The starting design is a 121-residue nanobody directed at hydroxymethylglutaryl-CoA reductase from Chloroflexota, or possibly one domain of that enzyme.

Target sequence: MISVPGFLLRRLYVNGSLKNATGGFEFELRNSLGSGYSQKVWPLKVDGDELQATGSYFIVDGKETAFSEVSPDNTFSLEVNKTITIWIDGVALEPGVHTIEMGFDVPGIGTMRFDFTDEVGDE

Starting design: QLQLVESGGGLVQPGGSLRLSCAASGFTFSYFYMAWVRQPHGKGLEYIATINLGGSKKWYSDSVKGRFTISRDNAKNTLYLQMNSLKPEDTAMYYCARLTGRYSNVTISYKGQGTQVTVSS

Here is the predicted structure of the unmutated complex.
Amino acid sequence: MISVPGFLLRRLYVNGSLKNATGGFEFELRNSLGSGYSQKVWPLKVDGDELQATGSYFIVDGKETAFSEVSPDNTFSLEVNKTITIWIDGVALEPGVHTIEMGFDVPGIGTMRFDFTDEVGDE
Amino acid sequence: QLQLVESGGGLVQPGGSLRLSCAASGFTFSYFYMAWVRQPHGKGLEYIATINLGGSKKWYSDSVKGRFTISRDNAKNTLYLQMNSLKPEDTAMYYCARLTGRYSNVTISYKGQGTQVTVSS
Repeated sequence: MISVPGFLLRRLYVNGSLKNATGGFEFELRNSLGSGYSQKVWPLKVDGDELQATGSYFIVDGKETAFSEVSPDNTFSLEVNKTITIWIDGVALEPGVHTIEMGFDVPGIGTMRFDFTDEVGDE
Repeated sequence: QLQLVESGGGLVQPGGSLRLSCAASGFTFSYFYMAWVRQPHGKGLEYIATINLGGSKKWYSDSVKGRFTISRDNAKNTLYLQMNSLKPEDTAMYYCARLTGRYSNVTISYKGQGTQVTVSS
């Protein structure tokens, strides 16, 4: 398997997009790397710990897809130049700096993982 | 078990004041925007005030703006509503509500049993 370095994948994160809402938080990704699809999305890690959330979702053009729905039989397609909102239900982040790690499996390539660090304001 | 317990209601004359409290338990209070909503007898729920996670931002309906103040104490898991210059039209059951959602899709996820406020001569 060829592994894509995490520093290249970090370019997916939209700087400044990490923020709280009520009962959850969100951030944005933008696929500038190329078309692809995933067959599994791993739970997020926040500051090194696996996040315990009620649910984790992709939102594209107003449509929600749960991380748990993504499987080899129900893949999630990544279109170039689309903004993807990641919504995390059930947990808010403390104000301050946080590191988020995300991972997903791409058929034929393997597990792709990256992290980013950003600040959450007083919401 | 998730609970929101309102208190502080009662009978008061027009022009009077009341302070409502809402004790929250069974969830992490500071993760949620909170609201006060009210229901006059025989009518639907009316949104009246909302407060963000830390209390730095507050929103009010036009019917109560300038007379009511929402506040919260996250260390005590308590939401408050200070009601001044009360009018007969403020007579209603008042509910503490926990909000959930993102951006423009915020909804009530839990509502308490309510506390009655009656403004009458």

All structures and outcomes here are model predictions rather than experimental results. Numbering runs sequentially along each chain and follows no antibody scheme.

The binder sits over the target loop containing T22 and G23. The backbones of binder Y33, L99 and G101 hydrogen-bond to T22, while Y33 and V106 pack against it. Binder F32 rests on G23, and Y31 makes a backbone hydrogen bond to that glycine while lying against target V91 and A92.

Around this center, binder N52 and L53 meet the target's terminal E123, with L53 also touching target N20. Binder R102 reaches the target's strands, forming a salt bridge with E26 and packing against I59 and W87.

Each variant is compared with the parent sequence, meaning the best design so far.

## Variant 1: L53R

With L53R, the binder is predicted to grip the target worse. The parent's leucine lies against target N20 and E123 and shares a backbone hydrogen bond with E123. The arginine variant has no reliable pose, which suggests that a long, charged side chain fits poorly here despite the acidic neighbor.

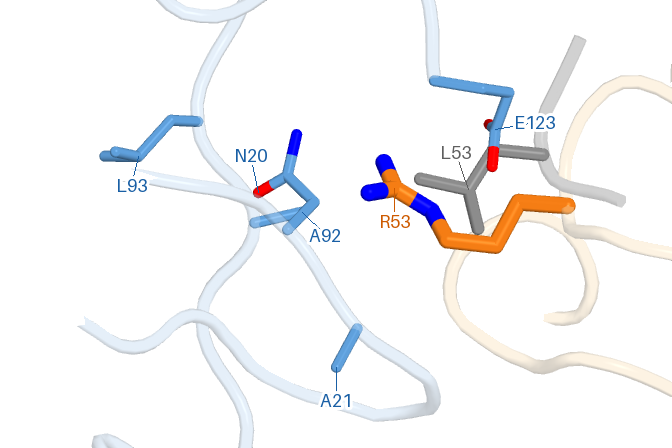
Binder edit L53R near target N20, A92 and E123, with the old side chain gray, the new one orange and target residues blue. The close-ups each come from a single predicted structure, whose polar contacts are dashed; only those that persist from model to model count as bonds in the text.

## Variant 2: T100G

Introduced into this binder, T100G is a large setback for predicted binding. Threonine only grazes target T22, so lost contact hardly explains why the variant cannot be placed with confidence. Glycine may make the binding loop too flexible.

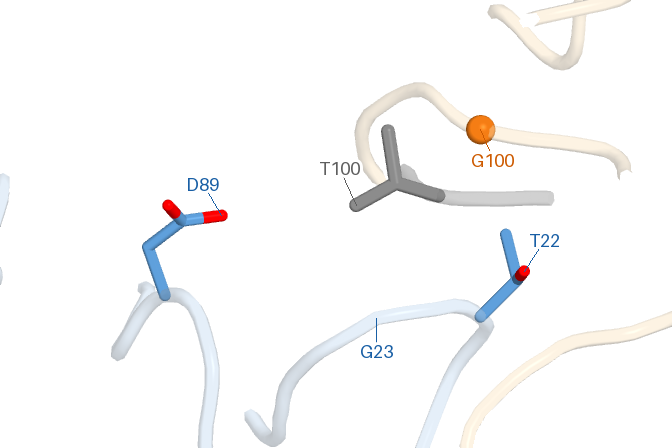
Binder edit T100G beside target T22, G23 and D89.

## Variant 3: L53Y

The L53Y variant is modelled as a much weaker binder than the parent sequence. Leucine's fit against target N20 and E123 gives way to an uncertain pose. Tyrosine and arginine are both larger than leucine, so space may be limited here.

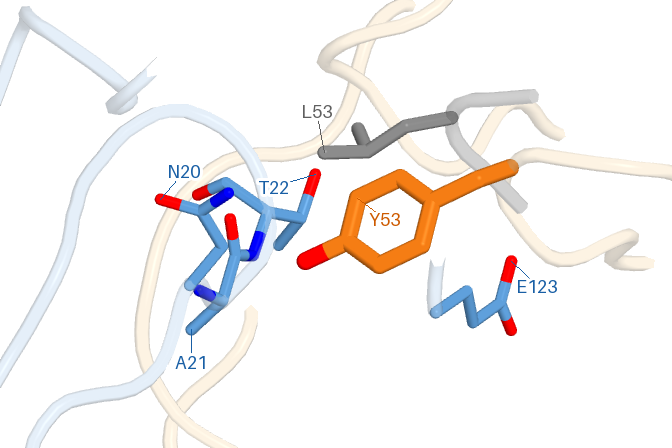
Binder edit L53Y with target N20, A21, T22 and E123.

## Variant 4: V106I

Within the binder, V106I leaves predicted affinity about the same. Isoleucine rests on target T22 just as valine does. Elsewhere, binder Y33 gains packing and a hydrogen bond with target E123, while binder L53 stops packing against that residue. The extra carbon brings no clear benefit, and valine stays.

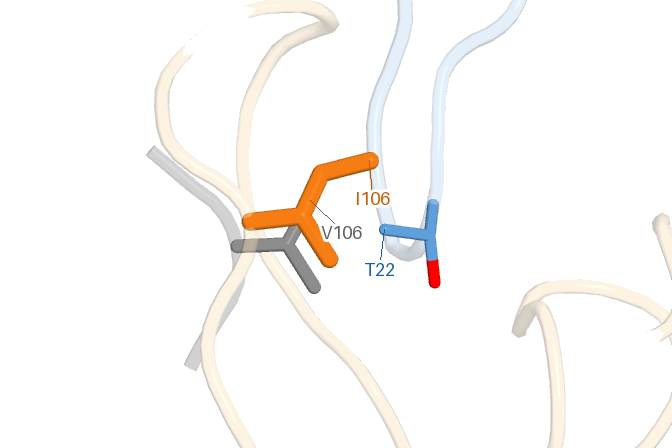
Binder edit V106I next to target T22.

## Variant 5: R102W

The computed affinity of the R102W variant, set against the parent sequence, comes out far behind. Arginine offers a charged tip to target E26 and a flexible stem that can lie along I59 and W87. Tryptophan is neutral and rigid, and the variant finds no convincing pose. Either shape or charge could be responsible.

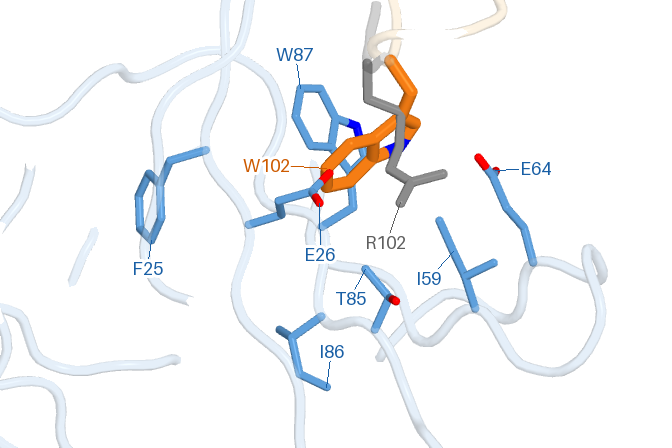
Binder edit R102W, laid onto the earlier design's pose, near target E26, I59, E64 and W87.

## Variant 6: Y103S

With Y103S, the binder is expected to grip the target better. Neither tyrosine nor serine makes a consistent target contact in this comparison, so the contacts do not explain the gain. A small polar residue may help the loop settle. Y103S joins the parent sequence.

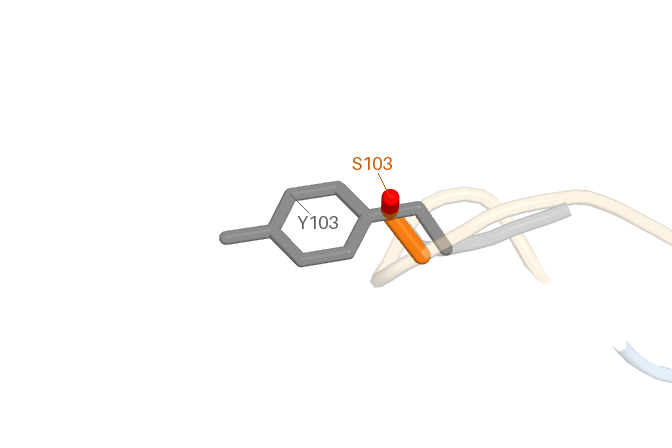
Binder edit Y103S, with no target residue close enough to be drawn.

## Variant 7: G101A

Introducing G101A is a severe setback for modelled binding. Glycine makes a backbone-to-backbone hydrogen bond with target T22, and adding just a methyl group leaves the binder's placement uncertain. This close approach may need the space or the backbone angles that glycine allows.

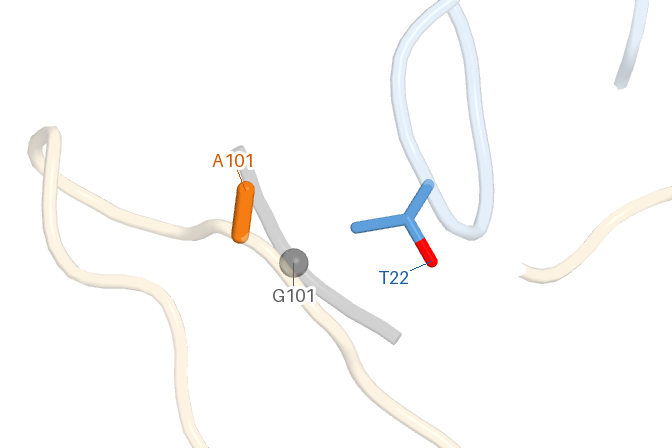
Binder edit G101A beside target T22.

## Variant 8: Y31V

The Y31V variant is predicted to be a weaker binder than the parent sequence. Valine keeps the backbone hydrogen bond with target G23 and the packing against A92, but no longer reaches V91. Binder R102 also switches its salt bridge from target E26 to E64. The aromatic ring probably helps by covering more of the nonpolar patch.

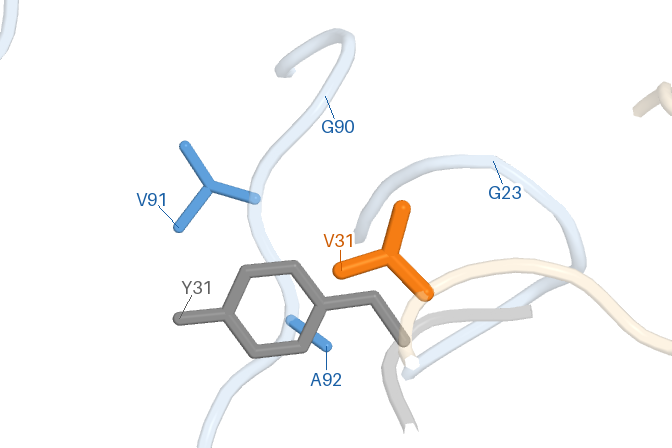
Binder edit Y31V with target G23, G90, V91 and A92.

## Variant 9: F32T

Within the binder, F32T sharply decreases computed affinity. Phenylalanine lies against target G23, where the absence of a side chain exposes backbone for a flat ring to cover. The smaller, polar threonine probably cannot do the same, and no dependable pose emerges.

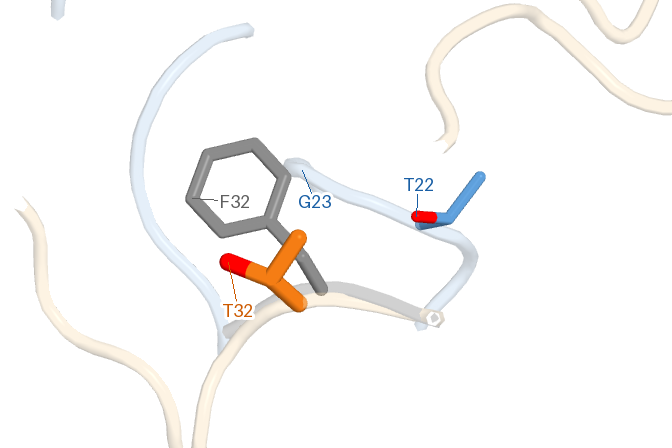
Binder edit F32T, laid onto the earlier design's pose, near target T22 and G23.

## Variant 10: L53Y and G101Q

The predicted affinity of the variant carrying L53Y and G101Q comes out far behind that of the parent sequence. The original residues make backbone hydrogen bonds with target E123 and T22, respectively, whereas the variant has no well-defined placement. L53Y was already unfavorable alone in an earlier parent, so glutamine's share of the loss is unknown.

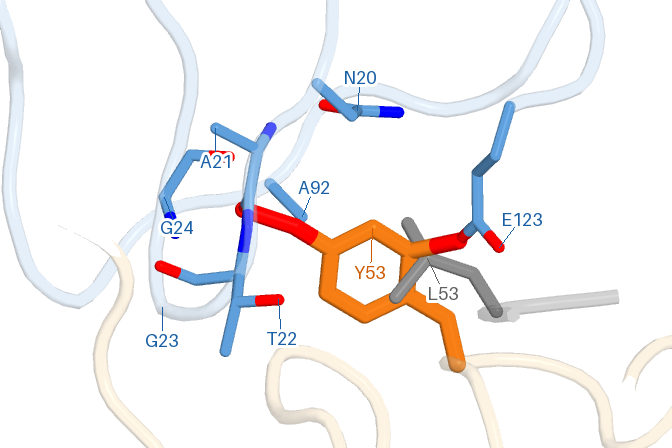
Binder edit L53Y among target N20, A21, T22, A92 and E123.

## Variant 11: Y33W and G54R

With Y33W and G54R together, the binder is predicted to grip the target better. In the parent, binder Y33 lies against target T22 and E123. Tryptophan keeps the packing and backbone hydrogen bond at T22, but trades E123 for A21, packing against it and hydrogen-bonding to its backbone. Binder G54 only brushes target D122, whereas arginine packs against P95 and D122 and forms a salt bridge with E94, a good chemical match for this acidic region.

Binder N52 and S103 also gain hydrogen bonds to target D122 and E26, respectively, while binder R102 loses its salt bridge with E26. Neither edit can be credited alone, and both are carried forward.

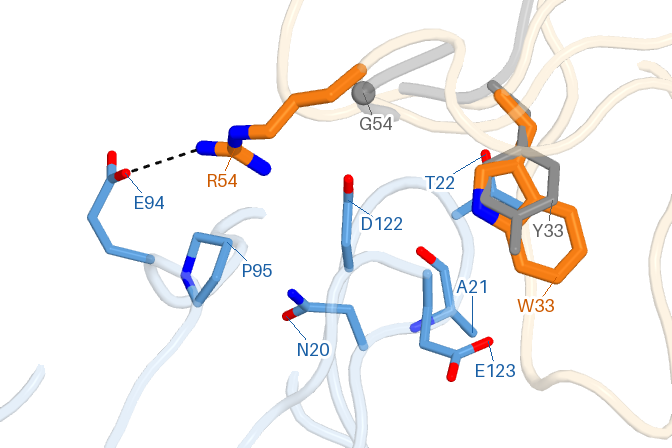
Binder edits Y33W and G54R with target A21, T22, E94, P95 and D122.

## Variant 12: F32G

Introduced into the new parent sequence, F32G is a major setback for expected binding. The ring that covers target G23 is gone, and the pose becomes doubtful. Together with F32T, this suggests that the ring supports the interface, the shape of its own loop, or both.

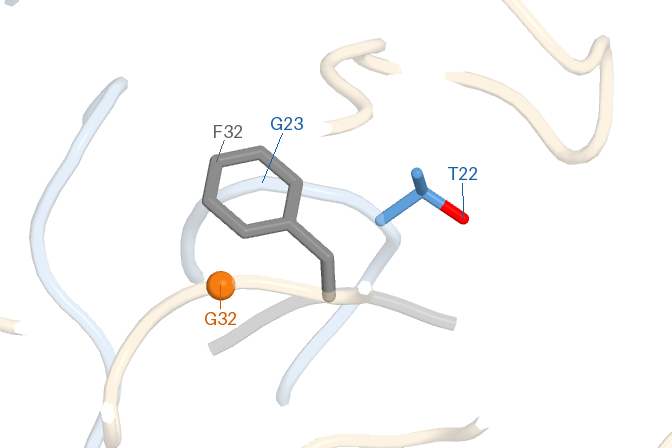
Binder edit F32G beside target T22 and G23.

## Variant 13: N52H and G101D

The variant with N52H and G101D is computed to be a much weaker binder than the parent sequence. Histidine still touches target E123 but lacks asparagine's hydrogen bond to the D122 backbone. Aspartate loses glycine's backbone bond with target T22 and only skims A21, T22 and W87.

Binder W33 and L53 lose their hydrogen bonds to target A21 and E123, and binder S56 shifts from target D122 to E123. The result fits a need for glycine at binder position 101, although the two edits cannot be separated.

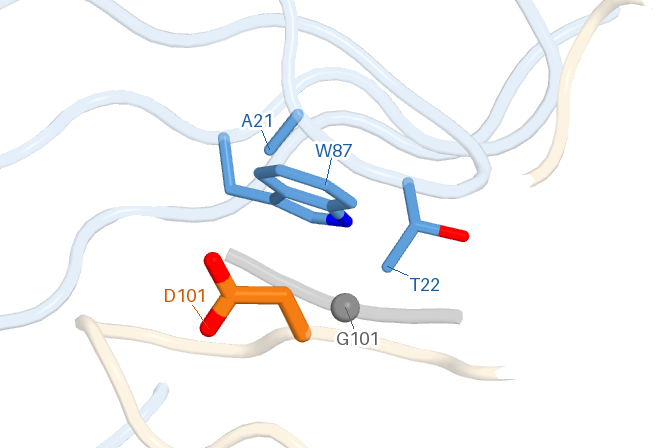
Binder edit G101D near target A21, T22 and W87.

## Variant 14: L99Q

Within the binder, L99Q greatly decreases predicted affinity. Glutamine preserves the backbone hydrogen bond to target T22 and even adds packing there. However, binder Y31 loses contact with target V91, and binder W33 loses its hydrogen bond to target A21. The nonpolar leucine may help position these aromatic residues.

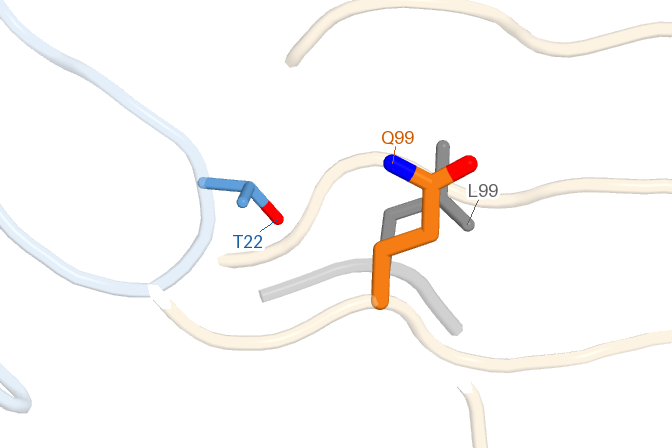
Binder edit L99Q next to target T22.

## Variant 15: G101S

Set against the parent sequence, the modelled affinity of the G101S variant comes out far behind. Serine retains the backbone hydrogen bond with target T22 and adds one from its hydroxyl. Yet binder W33 and S103 lose hydrogen bonds to target A21 and E26, and binder R54 loses its salt bridge with target E94. Accommodating even a small side chain here appears to disturb the wider interface.

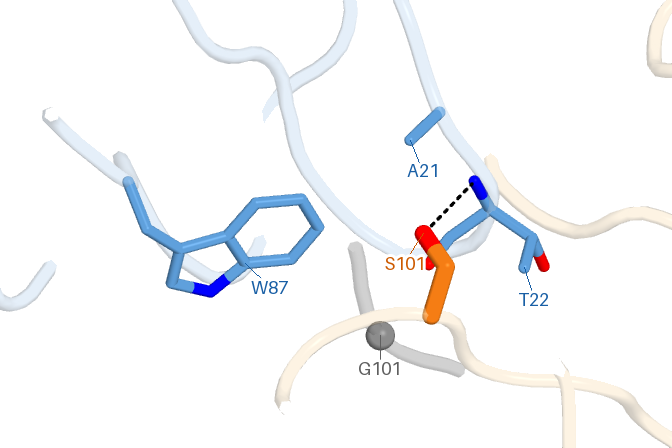
Binder edit G101S with target A21, T22 and W87.

## Variant 16: T100H

With T100H, the binder is expected to grip the target better. In this parent, threonine hydrogen-bonds to the backbone of target T22. Histidine instead lies against G23 and hydrogen-bonds to D89 on a target strand. Its polar ring seems to combine packing with longer reach, neither of which the glycine tried earlier could offer. The edit is kept.

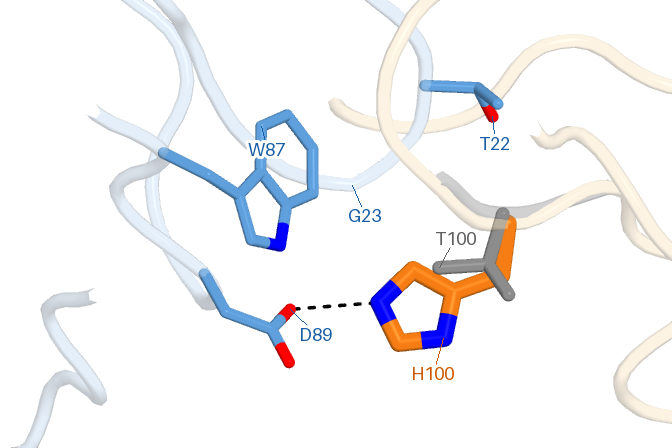
Binder edit T100H among target T22, G23, W87 and D89.

## The resulting design

The best design of the series carries Y33W, G54R, T100H and Y103S. It is predicted to bind far better than the starting design, and its interface is modelled with confidence.

Final sequence: QLQLVESGGGLVQPGGSLRLSCAASGFTFSYFWMAWVRQPHGKGLEYIATINLRGSKKWYSDSVKGRFTISRDNAKNTLYLQMNSLKPEDTAMYYCARLHGRSSNVTISYKGQGTQVTVSS

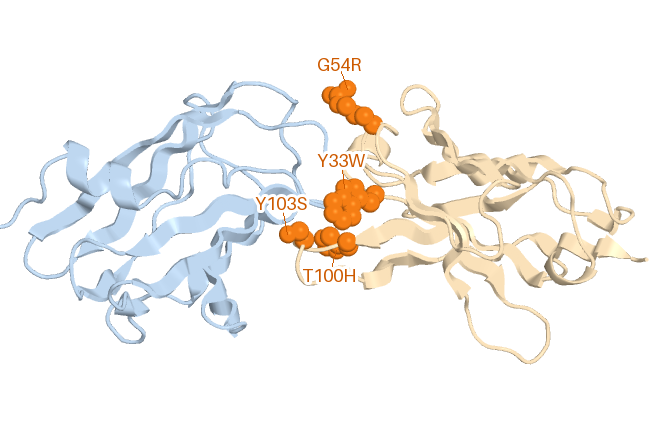
The whole final complex, with the target pale blue, the binder pale orange and side chains that differ from the start as orange spheres.

## What this target wants from a binder

The predictions favor a close fit around target T22 and G23, held by backbone hydrogen bonds from binder positions 31, 33, 99 and 101. They prefer glycine at 101 and nonpolar leucine at 99, surrounded by rings: binder Y31 over target G90 to A92, F32 on G23, W33 against A21 and T22, and H100 reaching D89.

At the edges, the favored binder has a medium-sized nonpolar residue at 53 and an arginine at 54 facing target E94, though R54 and W33 are supported only as a pair. Binder R102 lies on target I59 and W87 even without its salt bridge, while the small, polar S103 ends up hydrogen-bonded to target E26. Binder position 106 accepts valine or isoleucine.

The predictions argue against adding a side chain at binder position 101, shrinking the aromatics at 31 and 32, or enlarging 53. They also disfavor glutamine at 99, glycine at 100 and tryptophan at 102. A new local contact is best judged together with what it costs elsewhere in the interface.